Editing a helical minibinder against a DUF1272 protein

The target is a small, cysteine-rich DUF1272 domain-containing protein. The site considered here is mostly loop, formed by one stretch near the start of the chain and another near its end.

Target sequence: MLELRPNCECCDADLPGDSPEAFICSFECTFCRNCTETRFQGRCPNCSGQLLPRPTRVGPALSNNPASTHRVLKPHSACK

The starting binder has 85 residues: SLHEEEEMANEIYSRVIEKAREASPEEFEKIAKEIVEEIKRLGFSKEMMEEIIENYEMLGEMQKEKGKEKIAENMFKVYELLKNQ

Modelled complex:
């Protein structure tokens, strides 16, 4: 099941499961649109793969399968 | 190794941000002192310590730019304690 991580690993922006602003790589590292576009130019700083819009989970699907609450912060050099 | 130091530092940043979101600045002052003592005990290299200090400043600035004043203040407290011995 896709893990909906709660925050941007770079800037800590909130990224709830129904937000269109979350971007992920194939390993589910998670970043906001701003960091994805302005700092990483669409490439994951951890694996070098694409960062693409995260599929949203909405309504009862989200209620019954809630997002992760475990925040992760990894300041990469590109975040500076 | 520097890679191992980065992993330890990242774990601490992640733990610190969770506490910084929950605590008031008054509550966080004690937490910040404890975090700084833990960082000192781990004995990071001078190179890594400089990076850690810069990262706490950057994290505080990012929170401030997003309007998260309480969280920014908490992150800056860790920065200040690390920078000022």
């Amino acid at each position: 099941m896709l893990e909906l991580r709660p925050n941007c690993e770079c800037c800590d922006a909130d990224l709830p499961g129904d937000s269109p602003e979350a971007f992920i790589c194939s390993f589910e590292c998670t970043f906001c649109r701003n960091c994805t576009e302005t700092r990483f130019q669409g490439r994951c700083p951890n694996c070098s793969g694409q960062l693409l819009p995260r599929p949203t989970r909405v309504g009862p699907a989200l209620s019954n399968n809630p997002a992760s609450t475990h925040r992760v912060l990894k300041p990469h050099s590109a975040c500076k | 190794s520097l890679h191992e130091e980065e992993e330890m530092a990242n774990e601490i940043y992640s733990r610190v941000i969770e506490k910084a979101r929950e605590a008031s600045p008054e509550e966080f002052e004690k937490i910040a002192k404890e975090i700084v003592e833990e960082i000192k005990r781990l004995g990071f290299s001078k190179e890594m310590m400089e990076e850690i200090i810069e990262n706490y400043e950057m994290l505080g600035e990012m929170q401030k730019e997003k309007g998260k004043e309480k969280i920014a203040e908490n992150m800056f407290k860790v920065y200040e304690l690390l920078k000022n011995q």

All structures and binding outcomes described here come from computation, and none has been measured. Each mutant carries one or two binder edits and is compared with the best design so far, called the working design.

The first mutant changes Ser14 to Phe in the binder's first helix and Met58 to Val in its third. The starting design has no reliable placement on the target, so neither old residue has contacts to describe. The result is a predicted loss. Placement stays uncertain, leaving the cause unexplained, and both edits are dropped.

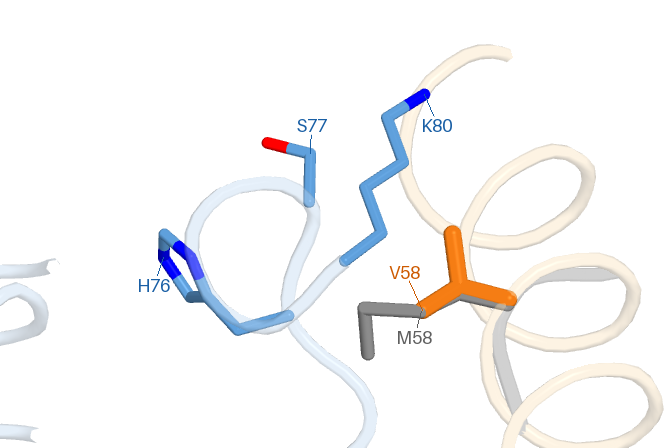
Met58 to Val near target His76, Ser77 and Lys80, with the old binder overlaid on the new pose, the old side chain gray, the new one orange and target residues blue. In every panel, a dashed line is a polar contact in that particular model; a bond that most other predictions lack is treated as absent in the text.

Next comes Lys66 to His in the third helix, again with no dependable contacts beforehand. Predicted affinity rises, and this becomes the working design. The binder now takes a defined position, with His66 against target Cys11 and Ala13. A compact ring may suit these small residues better than a long, charged lysine.

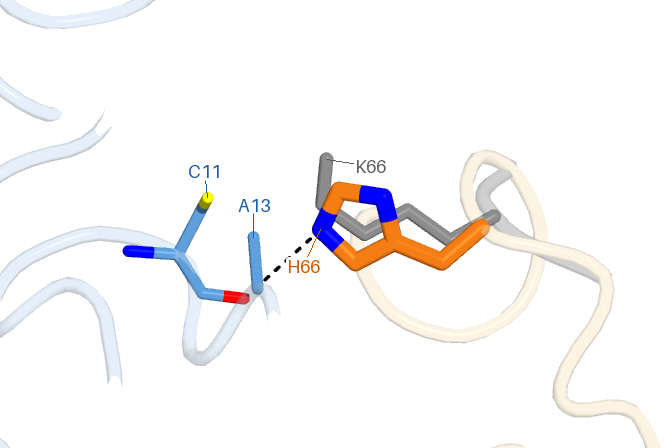
Lys66 to His, with target Cys11 and Ala13.

In the first helix, Ile17 to Leu alters a residue resting on target Asp12 and Leu73. The modelled interface deteriorates, so the edit is discarded. The binder's position becomes uncertain; since the two side chains are the same size, leucine's different branching may fit less well.

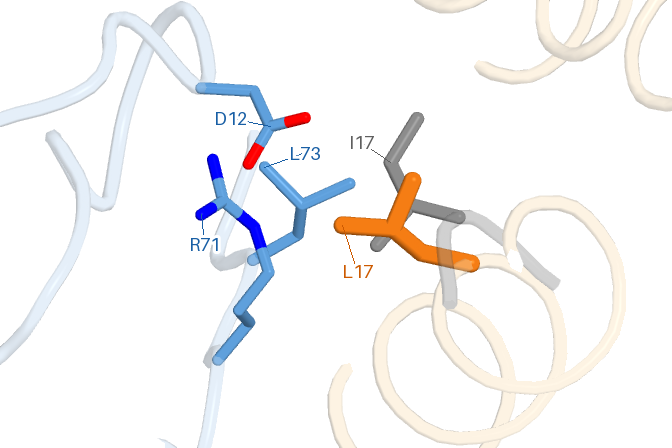
Ile17 to Leu, with target Asp12, Arg71 and Leu73.

One turn along, Arg21 to Gln replaces a residue that forms salt bridges with target Asp12 and Asp14 while lying against the like-charged target Arg71. Predicted affinity falls sharply, and Arg21 stays. No clear binding mode remains, probably because neutral glutamine cannot replace the charge pairing.

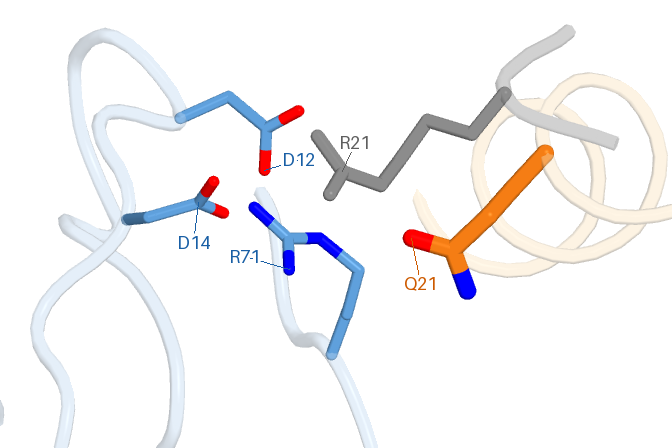
Arg21 to Gln, with target Asp12, Asp14 and Arg71.

Glu18 to Asp shortens a first-helix side chain that touches target Arg71 and hydrogen bonds to its backbone. This brings a predicted loss and is set aside. The new contacts are uncertain, but aspartate may be too short to reach that backbone.

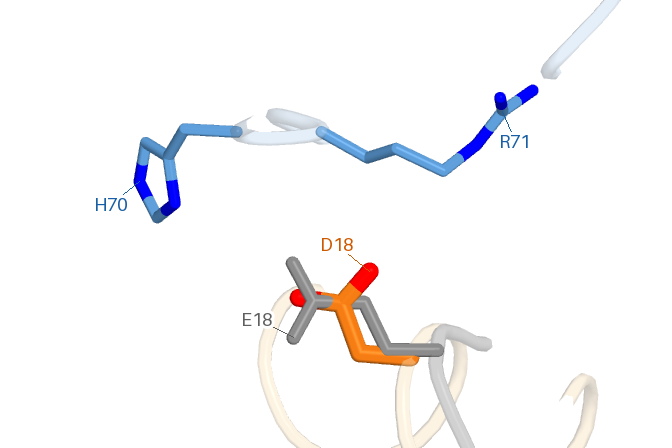
Glu18 to Asp, with target His70 and Arg71.

Another mutant pairs Ile17 to Leu with Leu59 to Pro in the third helix. Both old residues meet target Leu73, and Ile17 also touches target Asp12. The predicted loss is large, and neither edit is kept. The binder cannot be placed reliably. Since this is worse than Leu17 alone, proline likely adds harm by disturbing the helix or removing packing.

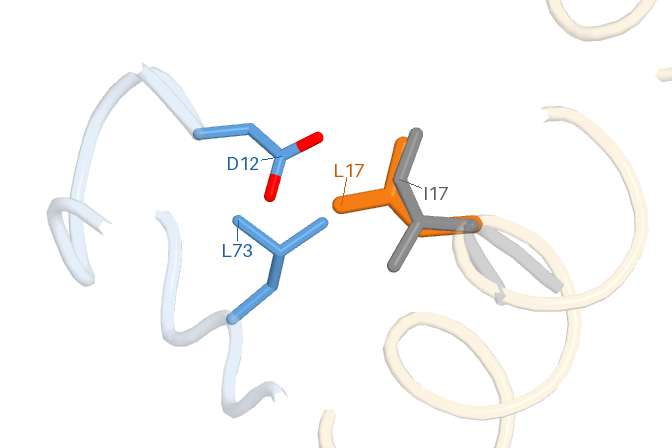
Ile17 to Leu, overlaid on the earlier pose, with target Asp12 and Leu73.

Arg21 to Phe puts an aromatic ring where the binder pairs with target Asp12 and Asp14. The modelled interface deteriorates badly, and the edit is rejected. As with glutamine, the binder has no settled position, suggesting that bulk cannot stand in for positive charge.

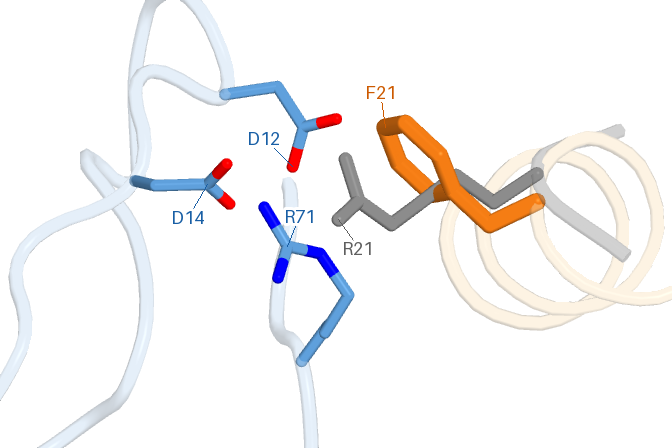
Arg21 to Phe, overlaid on the earlier pose, with target Asp12, Asp14 and Arg71.

Ser14 to Ala removes a hydroxyl that hydrogen bonds to the backbone of target Leu73. Predicted affinity falls, so serine stays. Alanine only grazes target Arg71 and Leu73, and binder Glu18 loses its bond to the Arg71 backbone. The serine seems to help align the helix with this loop.

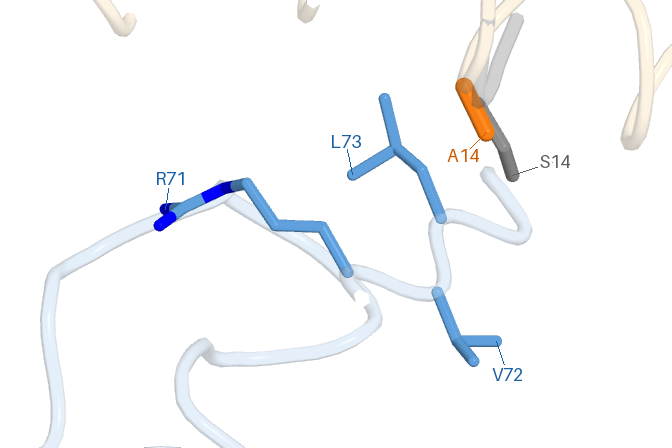
Ser14 to Ala, with target Arg71, Val72 and Leu73.

Ile17 to Asn and Glu18 to Asp arrive together. The isoleucine lies against target Asp12 and Leu73, while the glutamate bonds to the backbone of target Arg71. The pair gives a predicted gain, and both enter the working design. Asn17 hydrogen bonds to Asp12 and still touches Leu73, whereas Asp18 hardly reaches Arg71. Because Asp18 alone was unfavorable, the new bond is a plausible explanation, though Asn17 is not tested by itself.

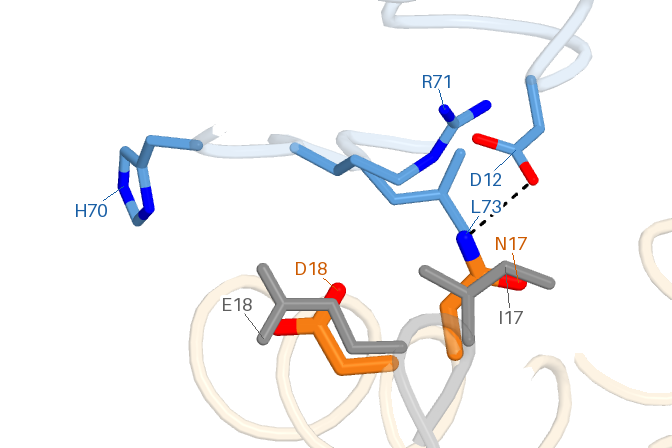
Ile17 to Asn and Glu18 to Asp, with target Asp12, His70, Arg71 and Leu73.

In the third helix, Met62 to Phe changes a residue nestled against target Cys10, Cys11 and Cys79. A large predicted loss follows, and methionine is retained. The mutant lacks a dependable pose, perhaps because a rigid ring cannot fit where a flexible chain does.

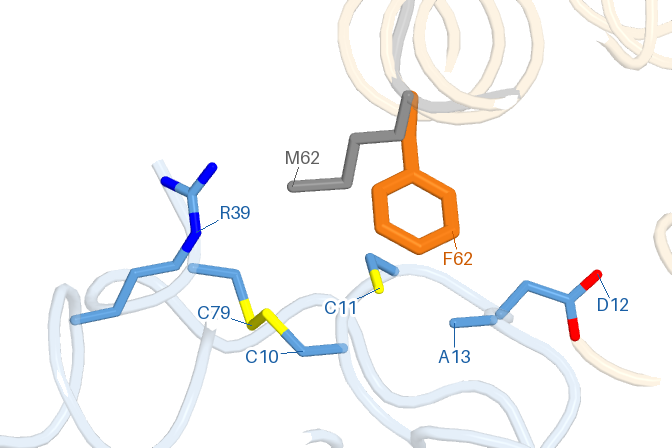
Met62 to Phe, overlaid on the earlier pose, with target residues including Cys10, Cys11 and Cys79.

Tyr13 to Phe takes the hydroxyl off a first-helix ring that sits on target Pro75. Predicted affinity falls steeply, and the edit is dropped. The binder's placement becomes unreliable, which the proline contact does not explain, since phenylalanine keeps the ring.

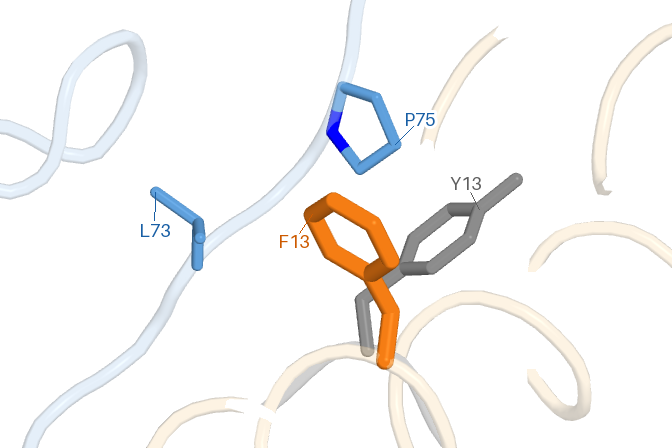
Tyr13 to Phe, with target Leu73 and Pro75.

Leu59 to Ser puts a small polar group in place of a side chain touching target Leu73. The modelled interface deteriorates severely, so leucine stays. No defined pose survives, likely because serine cannot supply the hydrophobic contact.

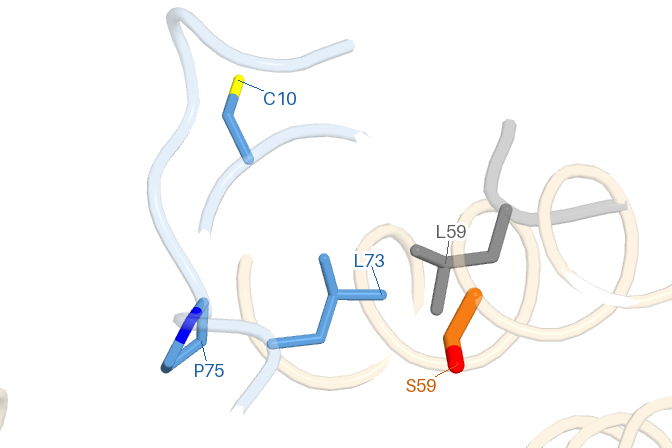
Leu59 to Ser, with target Cys10, Leu73 and Pro75.

Tyr13 to His and Leu59 to Arg together alter the partners of target Pro75 and Leu73, respectively. The outcome is a large predicted loss, and both are discarded. The new contacts are unclear. A charge beside Leu73 could be costly, but the two effects cannot be separated.

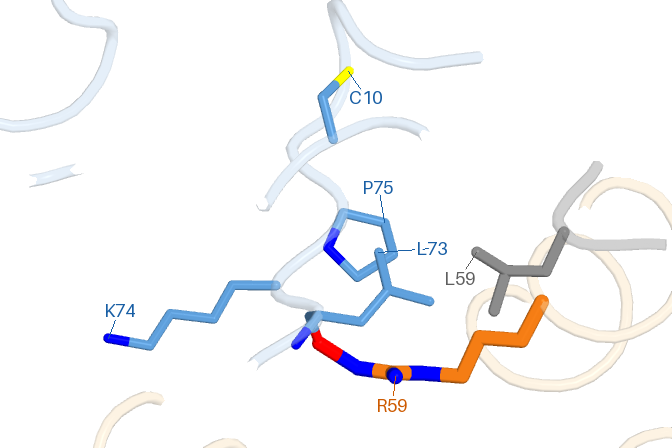
Leu59 to Arg, with target Cys10, Leu73, Lys74 and Pro75.

The next mutant combines Arg21 to His, at the salt bridges to target Asp12 and Asp14, with His66 to Val, at the contact with target Cys11 and Ala13. Predicted affinity falls a long way, and neither is kept. The binder has no convincing position. Histidine is mostly neutral, which fits the other results at position 21, although valine may also contribute.

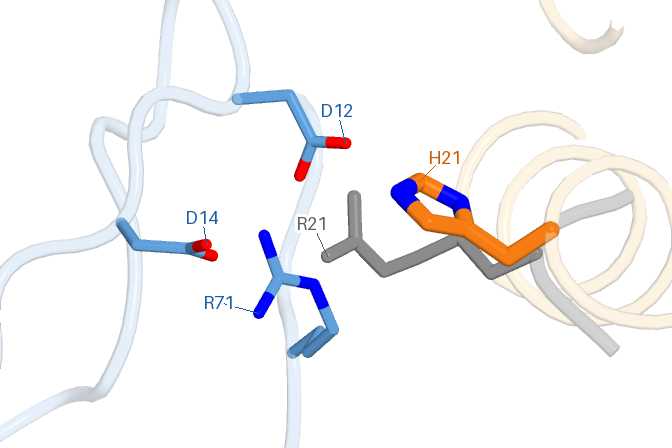
Arg21 to His, with target Asp12, Asp14 and Arg71.

Asn10 to Gln lengthens a first-helix residue lying against target Lys74. The modelled interface deteriorates, and asparagine remains. Glutamine touches the same lysine, so the contacts offer no clear reason.

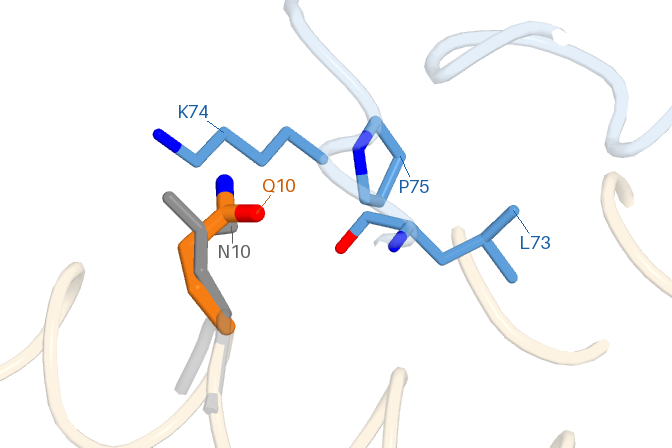
Asn10 to Gln, with target Leu73, Lys74 and Pro75.

Met58 to Tyr introduces a ring where the third helix meets target Pro75, Cys79 and Lys80. The predicted gain is large, and the edit joins the working design. Tyrosine keeps those partners and also reaches target Cys10. Its broad side chain probably fills the space between the site's two stretches more fully.

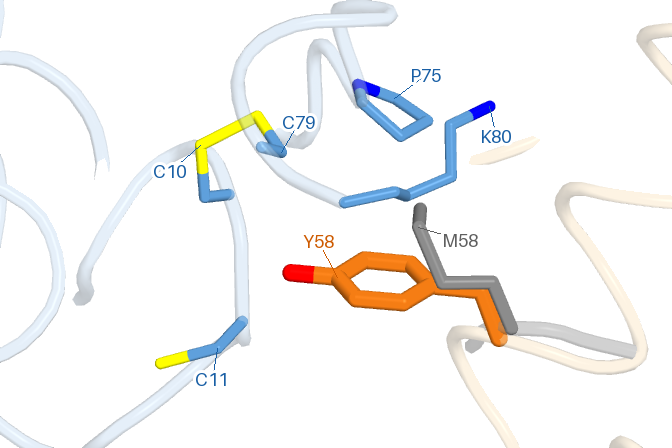
Met58 to Tyr, with target Cys10, Cys11, Pro75, Cys79 and Lys80.

Tyr13 to Met swaps the ring on target Pro75 for a flexible chain. Predicted affinity falls sharply, and tyrosine stays. The pose is again uncertain. Taken with the phenylalanine result, this suggests that the whole tyrosine matters, including its hydroxyl.

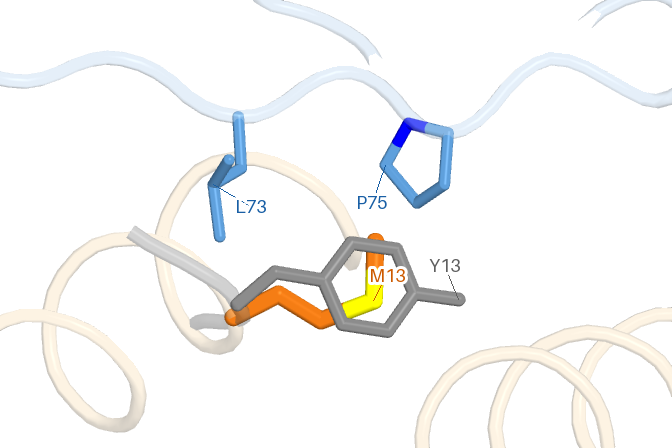
Tyr13 to Met, overlaid on the earlier pose, with target Leu73 and Pro75.

The best design carries Ile17 to Asn, Glu18 to Asp, Met58 to Tyr and Lys66 to His. It shows a large predicted gain over the start and has a confidently modelled interface.

Final sequence: SLHEEEEMANEIYSRVNDKAREASPEEFEKIAKEIVEEIKRLGFSKEMMEEIIENYEYLGEMQKEHGKEKIAENMFKVYELLKNQ

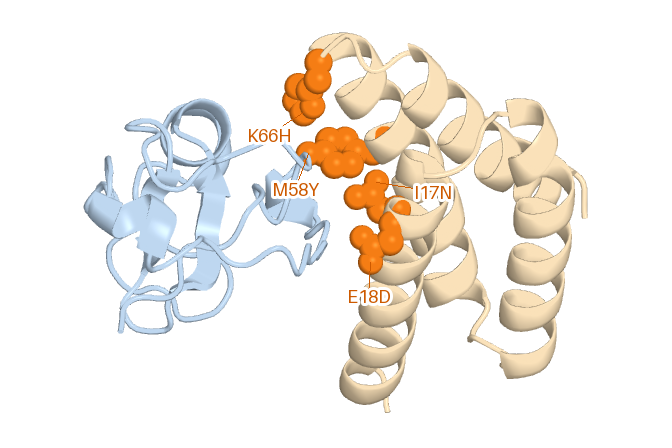
The final complex, with the target pale blue, the binder pale orange and side chains that differ from the start as orange spheres.

Against this target, the predictions favor a binder that gives the acidic loop polar partners. Binder Arg21 pairs with target Asp12 and Asp14, supported by hydrogen bonds from binder Asn17 and Gln63 and a salt bridge from binder Lys68, the last two untested by edits. Along the other stretch, they favor a serine hydroxyl at binder position 14 for the backbone of target Leu73, and asparagine over glutamine at position 10.

For packing around target Leu73, Pro75 and the cysteines, the predictions favor tyrosines at binder positions 13 and 58, leucine at 59, flexible methionine at 62 and histidine at 66. They argue against removing the charge at 21 or the hydroxyls at 13 and 14, and against leucine at 17, a polar residue or proline at 59, and phenylalanine at 62.